# Substitutions in a minibinder against a Mesonia DsrE family protein

The target was a DsrE family protein from Mesonia. The modelled site lay toward its N-terminus, taking in a largely hydrophobic helical stretch, the loop after it, and a nearby helix end and loop rich in acidic residues.

Target sequence: MKNTIMICCSLFFFGMATSSLKAQTQLEKNKYAVLSKKIQQLPAILQTATALENEDSELFGEFQVIFCGKTLQNIPQNQEFIALLKTAKKQGVKIFACGISLTKFNLSKKDVPPGLPITENGILHAFQLQKQGFLTLSI

The binder was a 68-residue minibinder with two helices joined by a loop.

Starting sequence: SLRFMIRILREKIAALRELRRIYRRVRRKNPGLPPYRPQRRAAERIRTLAFQVTLDTIAIIIVIIANN

Predicted structure:
């Protein structure tokens, strides 16, 4: 009786209690993405990212921005936009330029400011993020 | 050993306390909004961990009784 109870309790206890405390406290986090066709919207997008970081607290994960379309013609040597890219990097917001759009509007890699990575297909990128559970908006 | 079981229980109670603190903070920052998925997942983890604490407590009590 005593040995049977102790064996059962030990097996039940250790079988149920084997996970690490780190794994038990890992939290799912919110992830966000914005697909935009107007680089002038970047200040408002960054304000939104700040608000979401504040309200999510420890549940905030990441924020991405993808710029597609004709607006990319306005990024070469645009000092205001370059300054905003630096602000975004400091804030941890990831920003991408759509490669298909760069090609369509005859822009090369040298026309893209440093700190602005290129994603081959901005629309595909947004759908891939949605499949990973990103809350995604197109504006 | 009983000491090991008590240590595990104490660690789980500490983790439960921390998860509840985070959940309450996020709920306070989002008043009047229904919980969204990461908040619901945190609530699920809290319930699971609370259940484990209960079972571990019962198991420790049984071991104490069986050794007396």
């Amino acid at each position: 009786m005593k040995n049977t109870i102790m064996i059962c309790c030990s097996l039940f206890f250790f079988g149920m209690a084997t996970s690490s405390l780190k794994a038990q406290t890992q939290l799912e986090k919110n992830k966000y993405a914005v697909l935009s066709k107007k680089i002038q919207q970047l200040p408002a997008i960054l304000q939104t990212a700040t608000a979401l970081e504040n309200e999510d607290s420890e549940l905030f994960g990441e924020f991405q921005v993808i710029f597609c379309g004709k607006t990319l013609q306005n990024i070469p040597q645009n000092q205001e936009f370059i300054a905003l890219l630096k602000t975004a990097k400091k804030q941890g917001v990831k920003i991408f330029a759509c490669g298909i759009s760069l090609t369509k509007f005859n822009l090369s890699k040298k026309d893209v400011p440093p700190g602005l990575p290129i994603t081959e297909n901005g629309i595909l990128h947004a759908f891939q993020l949605q499949k990973q559970g990103f809350l995604t908006l197109s504006i | 050993s009983l000491r090991f079981m008590i240590r595990i229980l104490r660690e789980k109670i500490a983790a439960l306390r921390e998860l509840r603190r985070i959940y309450r903070r996020v709920r306070r920052k989002n008043p009047g909004l229904p919980p969204y998925r990461p908040q619901r997942r945190a609530a699920e983890r809290i319930r699971t961990l609370a259940f484990q604490v209960t079972l571990d407590t019962i198991a420790i009590i049984i071991v104490i009784i069986a050794n007396n």

All structures and outcomes here were computed, by predicting each complex and assessing its interface, and none was measured. The starting design, which could not be placed reliably on the target, served as the first running best. Each round made its substitutions on the running best and was compared with it.

## The binder's connecting loop

Round 1 tried N30M+R37Y, which was predicted to bind worse than the start. It put a hydrophobic side chain in place of a polar one in the binder's loop and swapped a positive charge for an aromatic ring at the beginning of helix 2. Neither design had a dependable placement, so contacts could not explain the result. The pair was dropped.

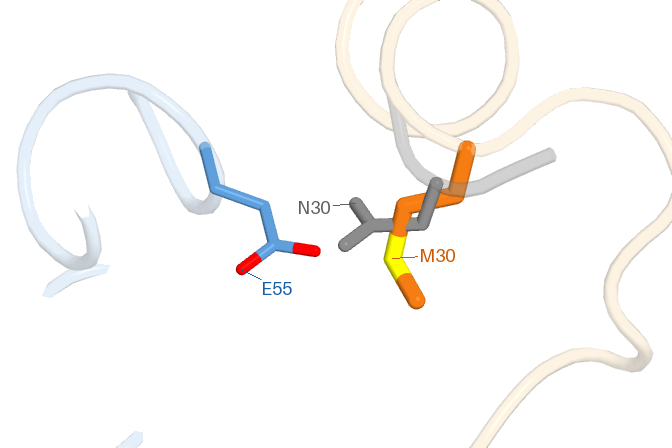
The binder's N30M substitution is shown with target E55, with the old side chain in gray, the new one in orange and the target residue in blue. Here and below, any dashes link polar atoms that lie close in one sampled model; the text counts only contacts that most of the models share.

In round 2, L33R scored above the start and became the running best. The complex now had a credible arrangement, in which the new arginine in the binder's loop formed a salt bridge with target E55. Leucine has nothing to offer a carboxylate, so a long, positively charged side chain plausibly helped locate the binder on this acidic patch.

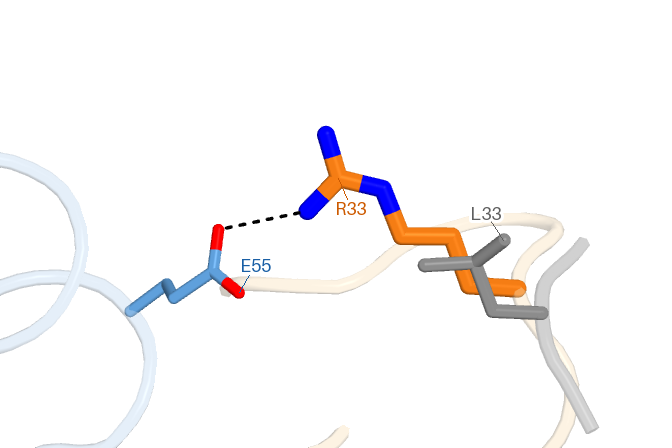
The binder's L33R substitution is shown with target E55.

## Along the target's hydrophobic helix

Round 3 made I62V, which was predicted to be neutral and was not kept. Both side chains, late in binder helix 2, rested against target M6, suggesting that the extra carbon of isoleucine was dispensable there. A salt bridge also appeared between binder R21 and target E58, without any net benefit.

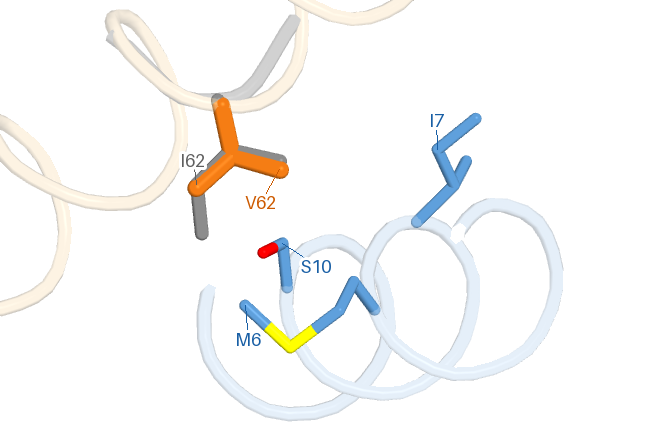
I62V is shown with target M6, I7 and S10, with the old binder laid onto the new pose.

D56F, in round 4, scored about level with the running best. The aspartate in binder helix 2 had lain against target F14, whereas phenylalanine met target F12, F13 and M16, and the binder shifted. Binder M5 moved from target F14 to C9 and F13, and binder A15 reached target Q24. Meanwhile binder I8 lost target F14, and binder Q52 lost its hydrogen bond to target Q24.

An aromatic ring is a natural match for such a greasy surface, but the new packing seems to have been offset by what the shift undid. Aspartate stayed.

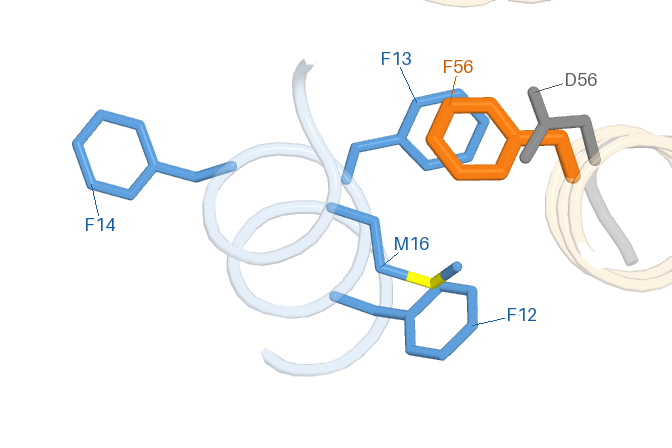
The binder's D56F substitution is shown with target F12, F13, F14 and M16.

Round 5 combined M5K+N30R and was predicted to bind far worse. In the running best, M5 in binder helix 1 had packed against target F14, and N30 in the binder's loop had hydrogen-bonded to the backbone of target E55. The variant no longer had a trustworthy position on the target and was discarded. Lysine may have brought an unwelcome charge to a hydrophobic contact, and arginine may have been too long to reproduce the backbone bond, but their effects could not be separated.

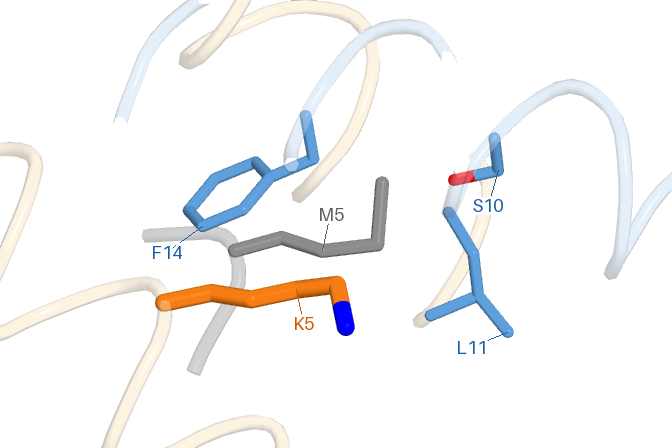
The binder's M5K substitution is shown with target S10, L11 and F14.

## The middle of the site

In round 6, R45M scored far above the running best and was carried forward. The arginine in binder helix 2 had hydrogen-bonded to the backbone of target A23 and Q26 while leaning on Q24. Methionine instead lay along target T25, Q26 and L27, and binder K12 gained a contact with target A17.

Giving up hydrogen bonds can pay when the group making them is costly to remove from water. One reading is that this stretch of the target suited a flexible, uncharged side chain better than a partly buried arginine.

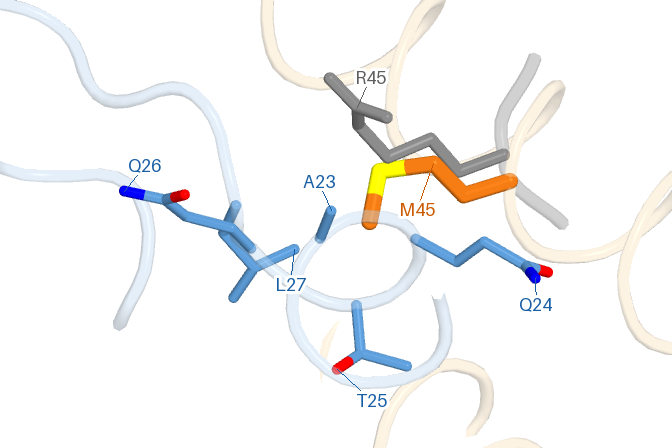
The binder's R45M substitution is shown with target A23, Q24, T25, Q26 and L27.

Round 7 paired I22K+L55M, which was predicted to be deleterious and was set aside. I22 in binder helix 1 had touched target L27 and E58. Lysine kept only the E58 contact and formed no salt bridge with it. In helix 2, L55 had packed against target F13, while methionine found no consistent partner.

Binder L19 gained target T25, but binder A59 and I60 lost target S10 and F14, respectively. Thinner hydrophobic packing was a likely cause, though either substitution could have been responsible.

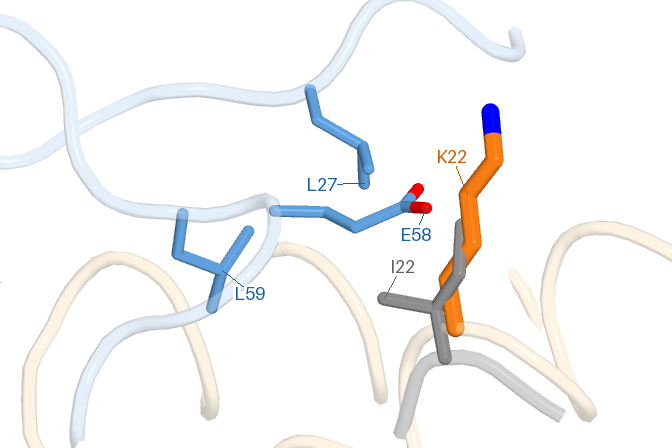
The binder's I22K substitution is shown with target L27, E58 and L59.

## The C-terminal part of helix 2

I60V, in round 8, left predicted binding about unchanged. Isoleucine had reached target F14, and the shorter valine made no lasting contact. Binder L55 and A59 also came away from target F13 and S10, while binder Y36 picked up target N30. Round 7 had lost the same helix 2 contacts, so their loss alone probably did not account for that earlier decline. Isoleucine was retained.

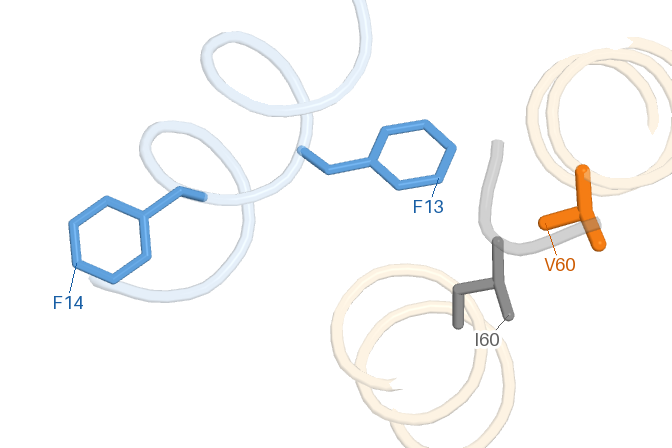
The binder's I60V substitution is shown with target F13 and F14.

Round 9 introduced V63H, which was predicted to be neutral. Valine had only grazed target S10, and histidine settled on no target residue. Again binder Y36 gained target N30 and binder L55 lost target F13. Position 63 appeared peripheral enough to tolerate a larger, more polar side chain, and the running best stayed as it was.

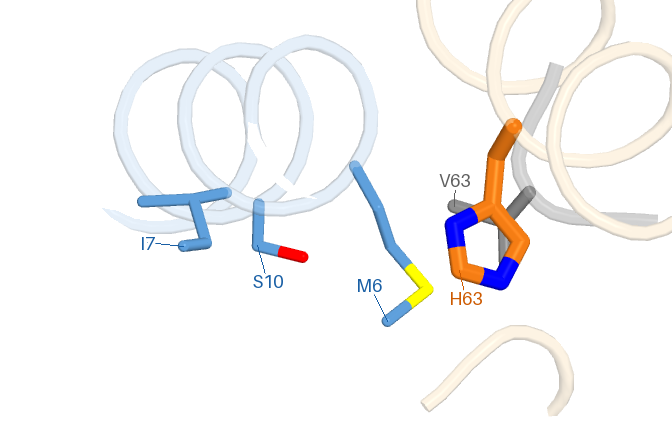
The binder's V63H substitution is shown with target M6, I7 and S10.

## The target's loops and acidic patch

In round 10, R25K scored much the same as the running best and was not adopted. Arginine in binder helix 1 had formed a salt bridge with target E58. Lysine preserved it and added a hydrogen bond to target S57. Elsewhere, binder I22 gained target L59 and binder I60 lost target F14. Either positive side chain seemed able to serve here, and the extra hydrogen bond brought no evident advantage.

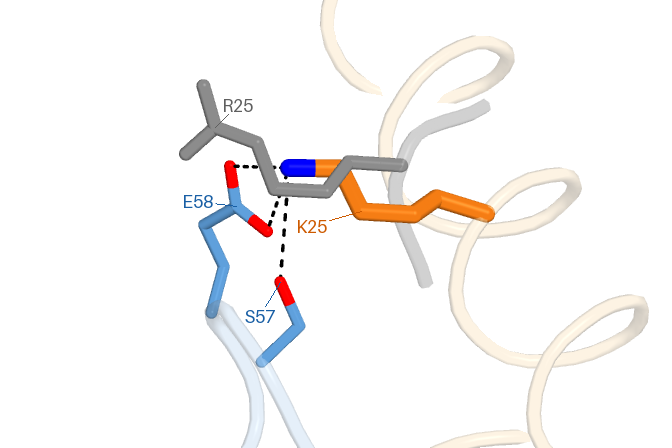
The binder's R25K substitution is shown with target S57 and E58.

A42L, in round 11, was predicted to bind better and joined the running best. The alanine in binder helix 2 had made only glancing contact with target L27, whereas leucine reached target L59. Binder L19 and I22 lost their contacts with target L27, and binder M45 lost target Q26. The larger hydrophobic side chain probably filled space beside L59 well enough to outweigh those losses.

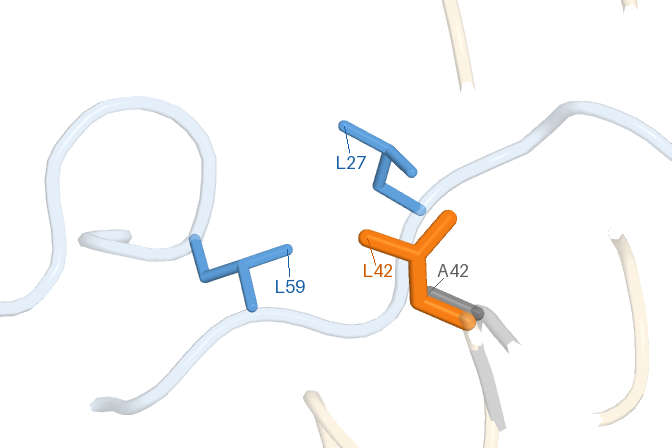
The binder's A42L substitution is shown with target L27 and L59.

Round 12 brought Y36N+M45Q, which was predicted to be beneficial, and both were carried forward. Y36 in the binder's loop had packed against target N30 and hydrogen-bonded to target D56, while asparagine merely brushed target N30. At binder position 45, methionine's packing on target T25 gave way to hydrogen bonds from glutamine to the backbone of target Q24 and Q26. Binder P38 lost target L59, and binder R41 lost its salt bridge with target E28.

Glutamine can bond to backbone groups, as the original arginine had, without carrying a charge. That would fit round 6, but neither substitution was tested alone, so the gain belonged to the pair.

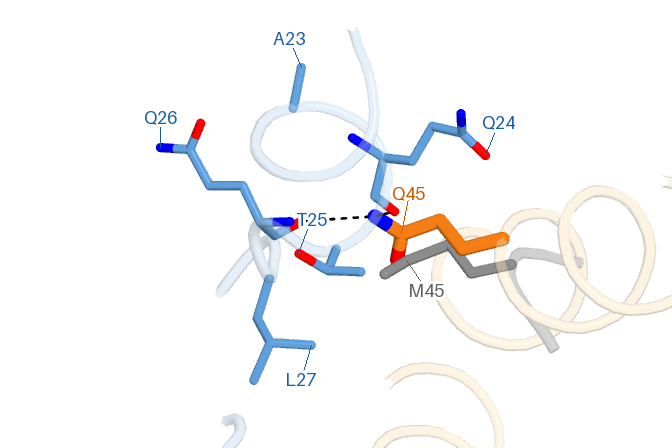
The binder's M45Q substitution is shown with target A23, Q24, T25, Q26 and L27.

With R33K in round 13, the design was predicted to bind about as well as before. Lysine in the binder's loop made the same salt bridge with target E55 as arginine had. Together with round 2, this suggested that positive charge mattered more than the shape of the group bearing it. Arginine remained in place.

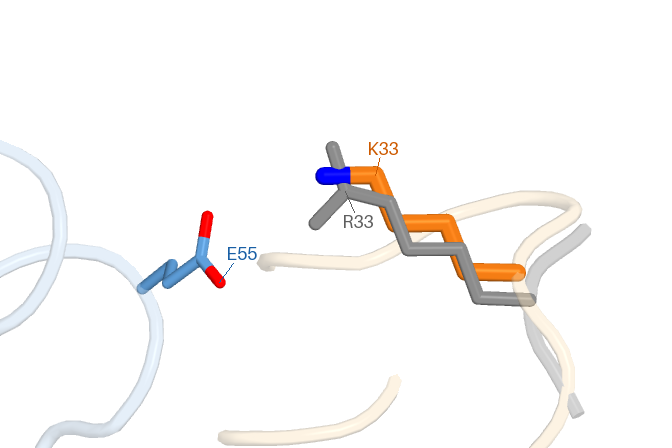
The binder's R33K substitution is shown with target E55.

## Helix 1 and the beginning of helix 2

Round 14 tested E11F+L19A, which scored below the running best and was dropped. Both positions were in binder helix 1. E11 had scarcely reached target L21, and phenylalanine packed against it, but trimming L19 to alanine removed a contact with target T25.

Binder I8 also lost target T18, and binder K12 traded packing on target A17 for a hydrogen bond to its backbone. Binder I22 gained target L59, and binder R41 regained its salt bridge with target E28. The new contacts may not have repaid the packing lost along helix 1, although the share of each substitution was unknown.

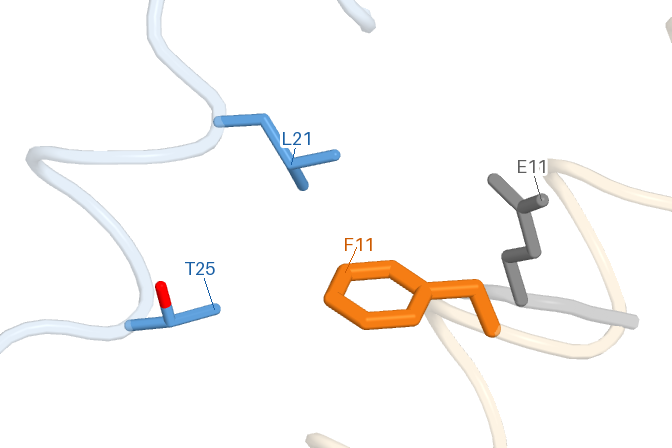
The binder's E11F substitution is shown with target L21 and T25.

In round 15, I8S+R41E was predicted to be strongly deleterious. I8 in binder helix 1 had sat against target F14 and T18, and the small, polar serine held neither. R41 in helix 2 had been in marginal contact with target E28, and glutamate put a negative charge right against that carboxylate.

Binder M5 and L19 also lost target F14 and T25, and binder Q45 lost its bond to the backbone of target Q24. Lost hydrophobic packing and charge repulsion were both reasonable explanations, and neither substitution was kept.

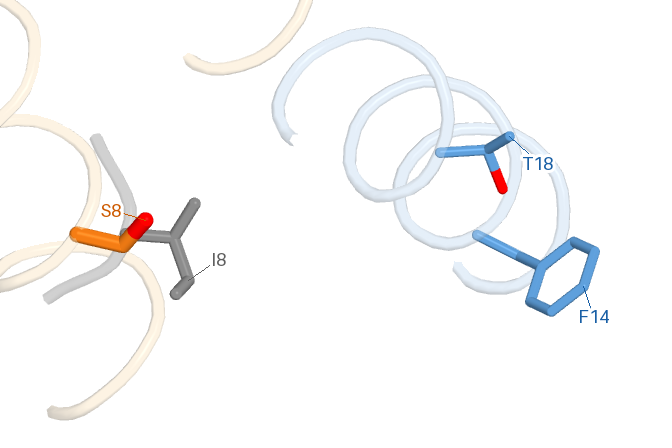
The binder's I8S substitution is shown with target F14 and T18.

M5V+P38W, in round 16, scored far below the running best and was rejected. Valine at binder position 5 kept the contact with target F14 and added L11. P38, early in binder helix 2, had nestled against target E28, K29 and N30. Tryptophan touched target E28, N30 and L135 and hydrogen-bonded to N30.

The salt bridge to target E28 passed from binder R37 to R41, while binder L55 and I62 lost target F13 and M6. The local contacts did not readily explain so large a drop. Replacing a compact, rigid proline with a bulky ring may have disturbed the seating of helix 2, but the valine could also have contributed.

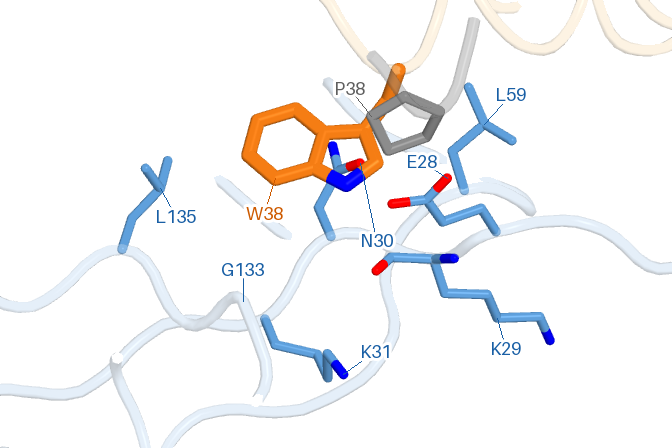
The binder's P38W substitution is shown with target residues including E28, K29, N30 and L135.

Round 17 made V26N, which was predicted to bind worse, so valine stayed. This helix 1 residue had packed against target L59. Asparagine kept that contact and added a hydrogen bond to the backbone of target D56, and binder R41 came to rest on target E28. However, binder N30 lost its bond to the backbone of target E55, and binder K12 lost target A17. A polar amide was probably a poorer neighbour for leucine, and the new hydrogen bond came at the expense of another.

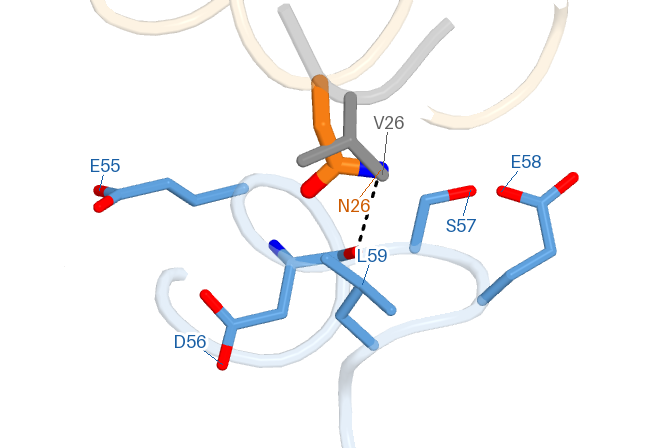
The binder's V26N substitution is shown with target E55, D56, S57, E58 and L59.

## The whole interface

The overall best was the design from round 12, carrying L33R+Y36N+A42L+R45Q relative to the start. It was predicted to bind far better than the starting design, and its interface was modelled with confidence.

Final sequence: SLRFMIRILREKIAALRELRRIYRRVRRKNPGRPPNRPQRRLAEQIRTLAFQVTLDTIAIIIVIIANN

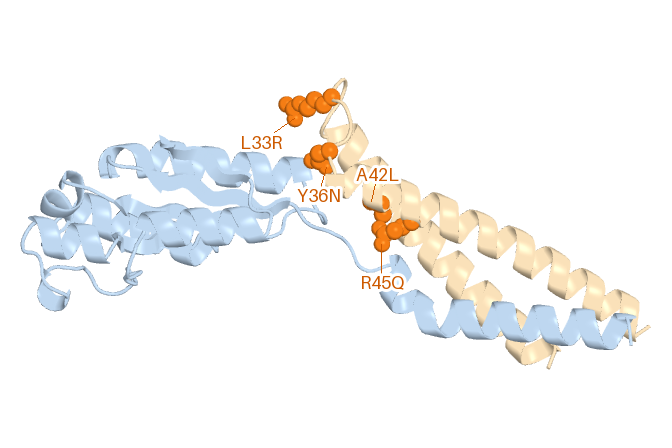
The whole final complex is shown with the target in pale blue, the binder in pale orange and the side chains that differ from the start as orange spheres.

At the target's acidic patch, the predictions favored positive charge at binder positions 33 and 25, opposite target E55 and E58, with arginine and lysine about equal. Binder N30 added a hydrogen bond to the target backbone there. Beside target L59 they favored hydrophobic side chains, with leucine over alanine at binder position 42 and valine over asparagine at 26. At position 45 they favored an uncharged side chain, either methionine for packing or, alongside Y36N, glutamine for backbone hydrogen bonds.

Along the target's hydrophobic helix, the favored design held binder M5 and I8 against target F14, and farther along it held L19 against target T25 and I22 against target E58. Binder R37 and the compact P38 met the target's loop at E28. Support for these residues was less direct, since they were changed only in pairs. Binder positions 56, 60, 62 and 63 tolerated the substitutions tried.

With the same caution about pairs, the predictions argued against charged or small polar residues at the hydrophobic contacts of helix 1, negative charge beside target E28, and bulk at binder position 38. An added contact or hydrogen bond was not enough by itself to improve predicted binding.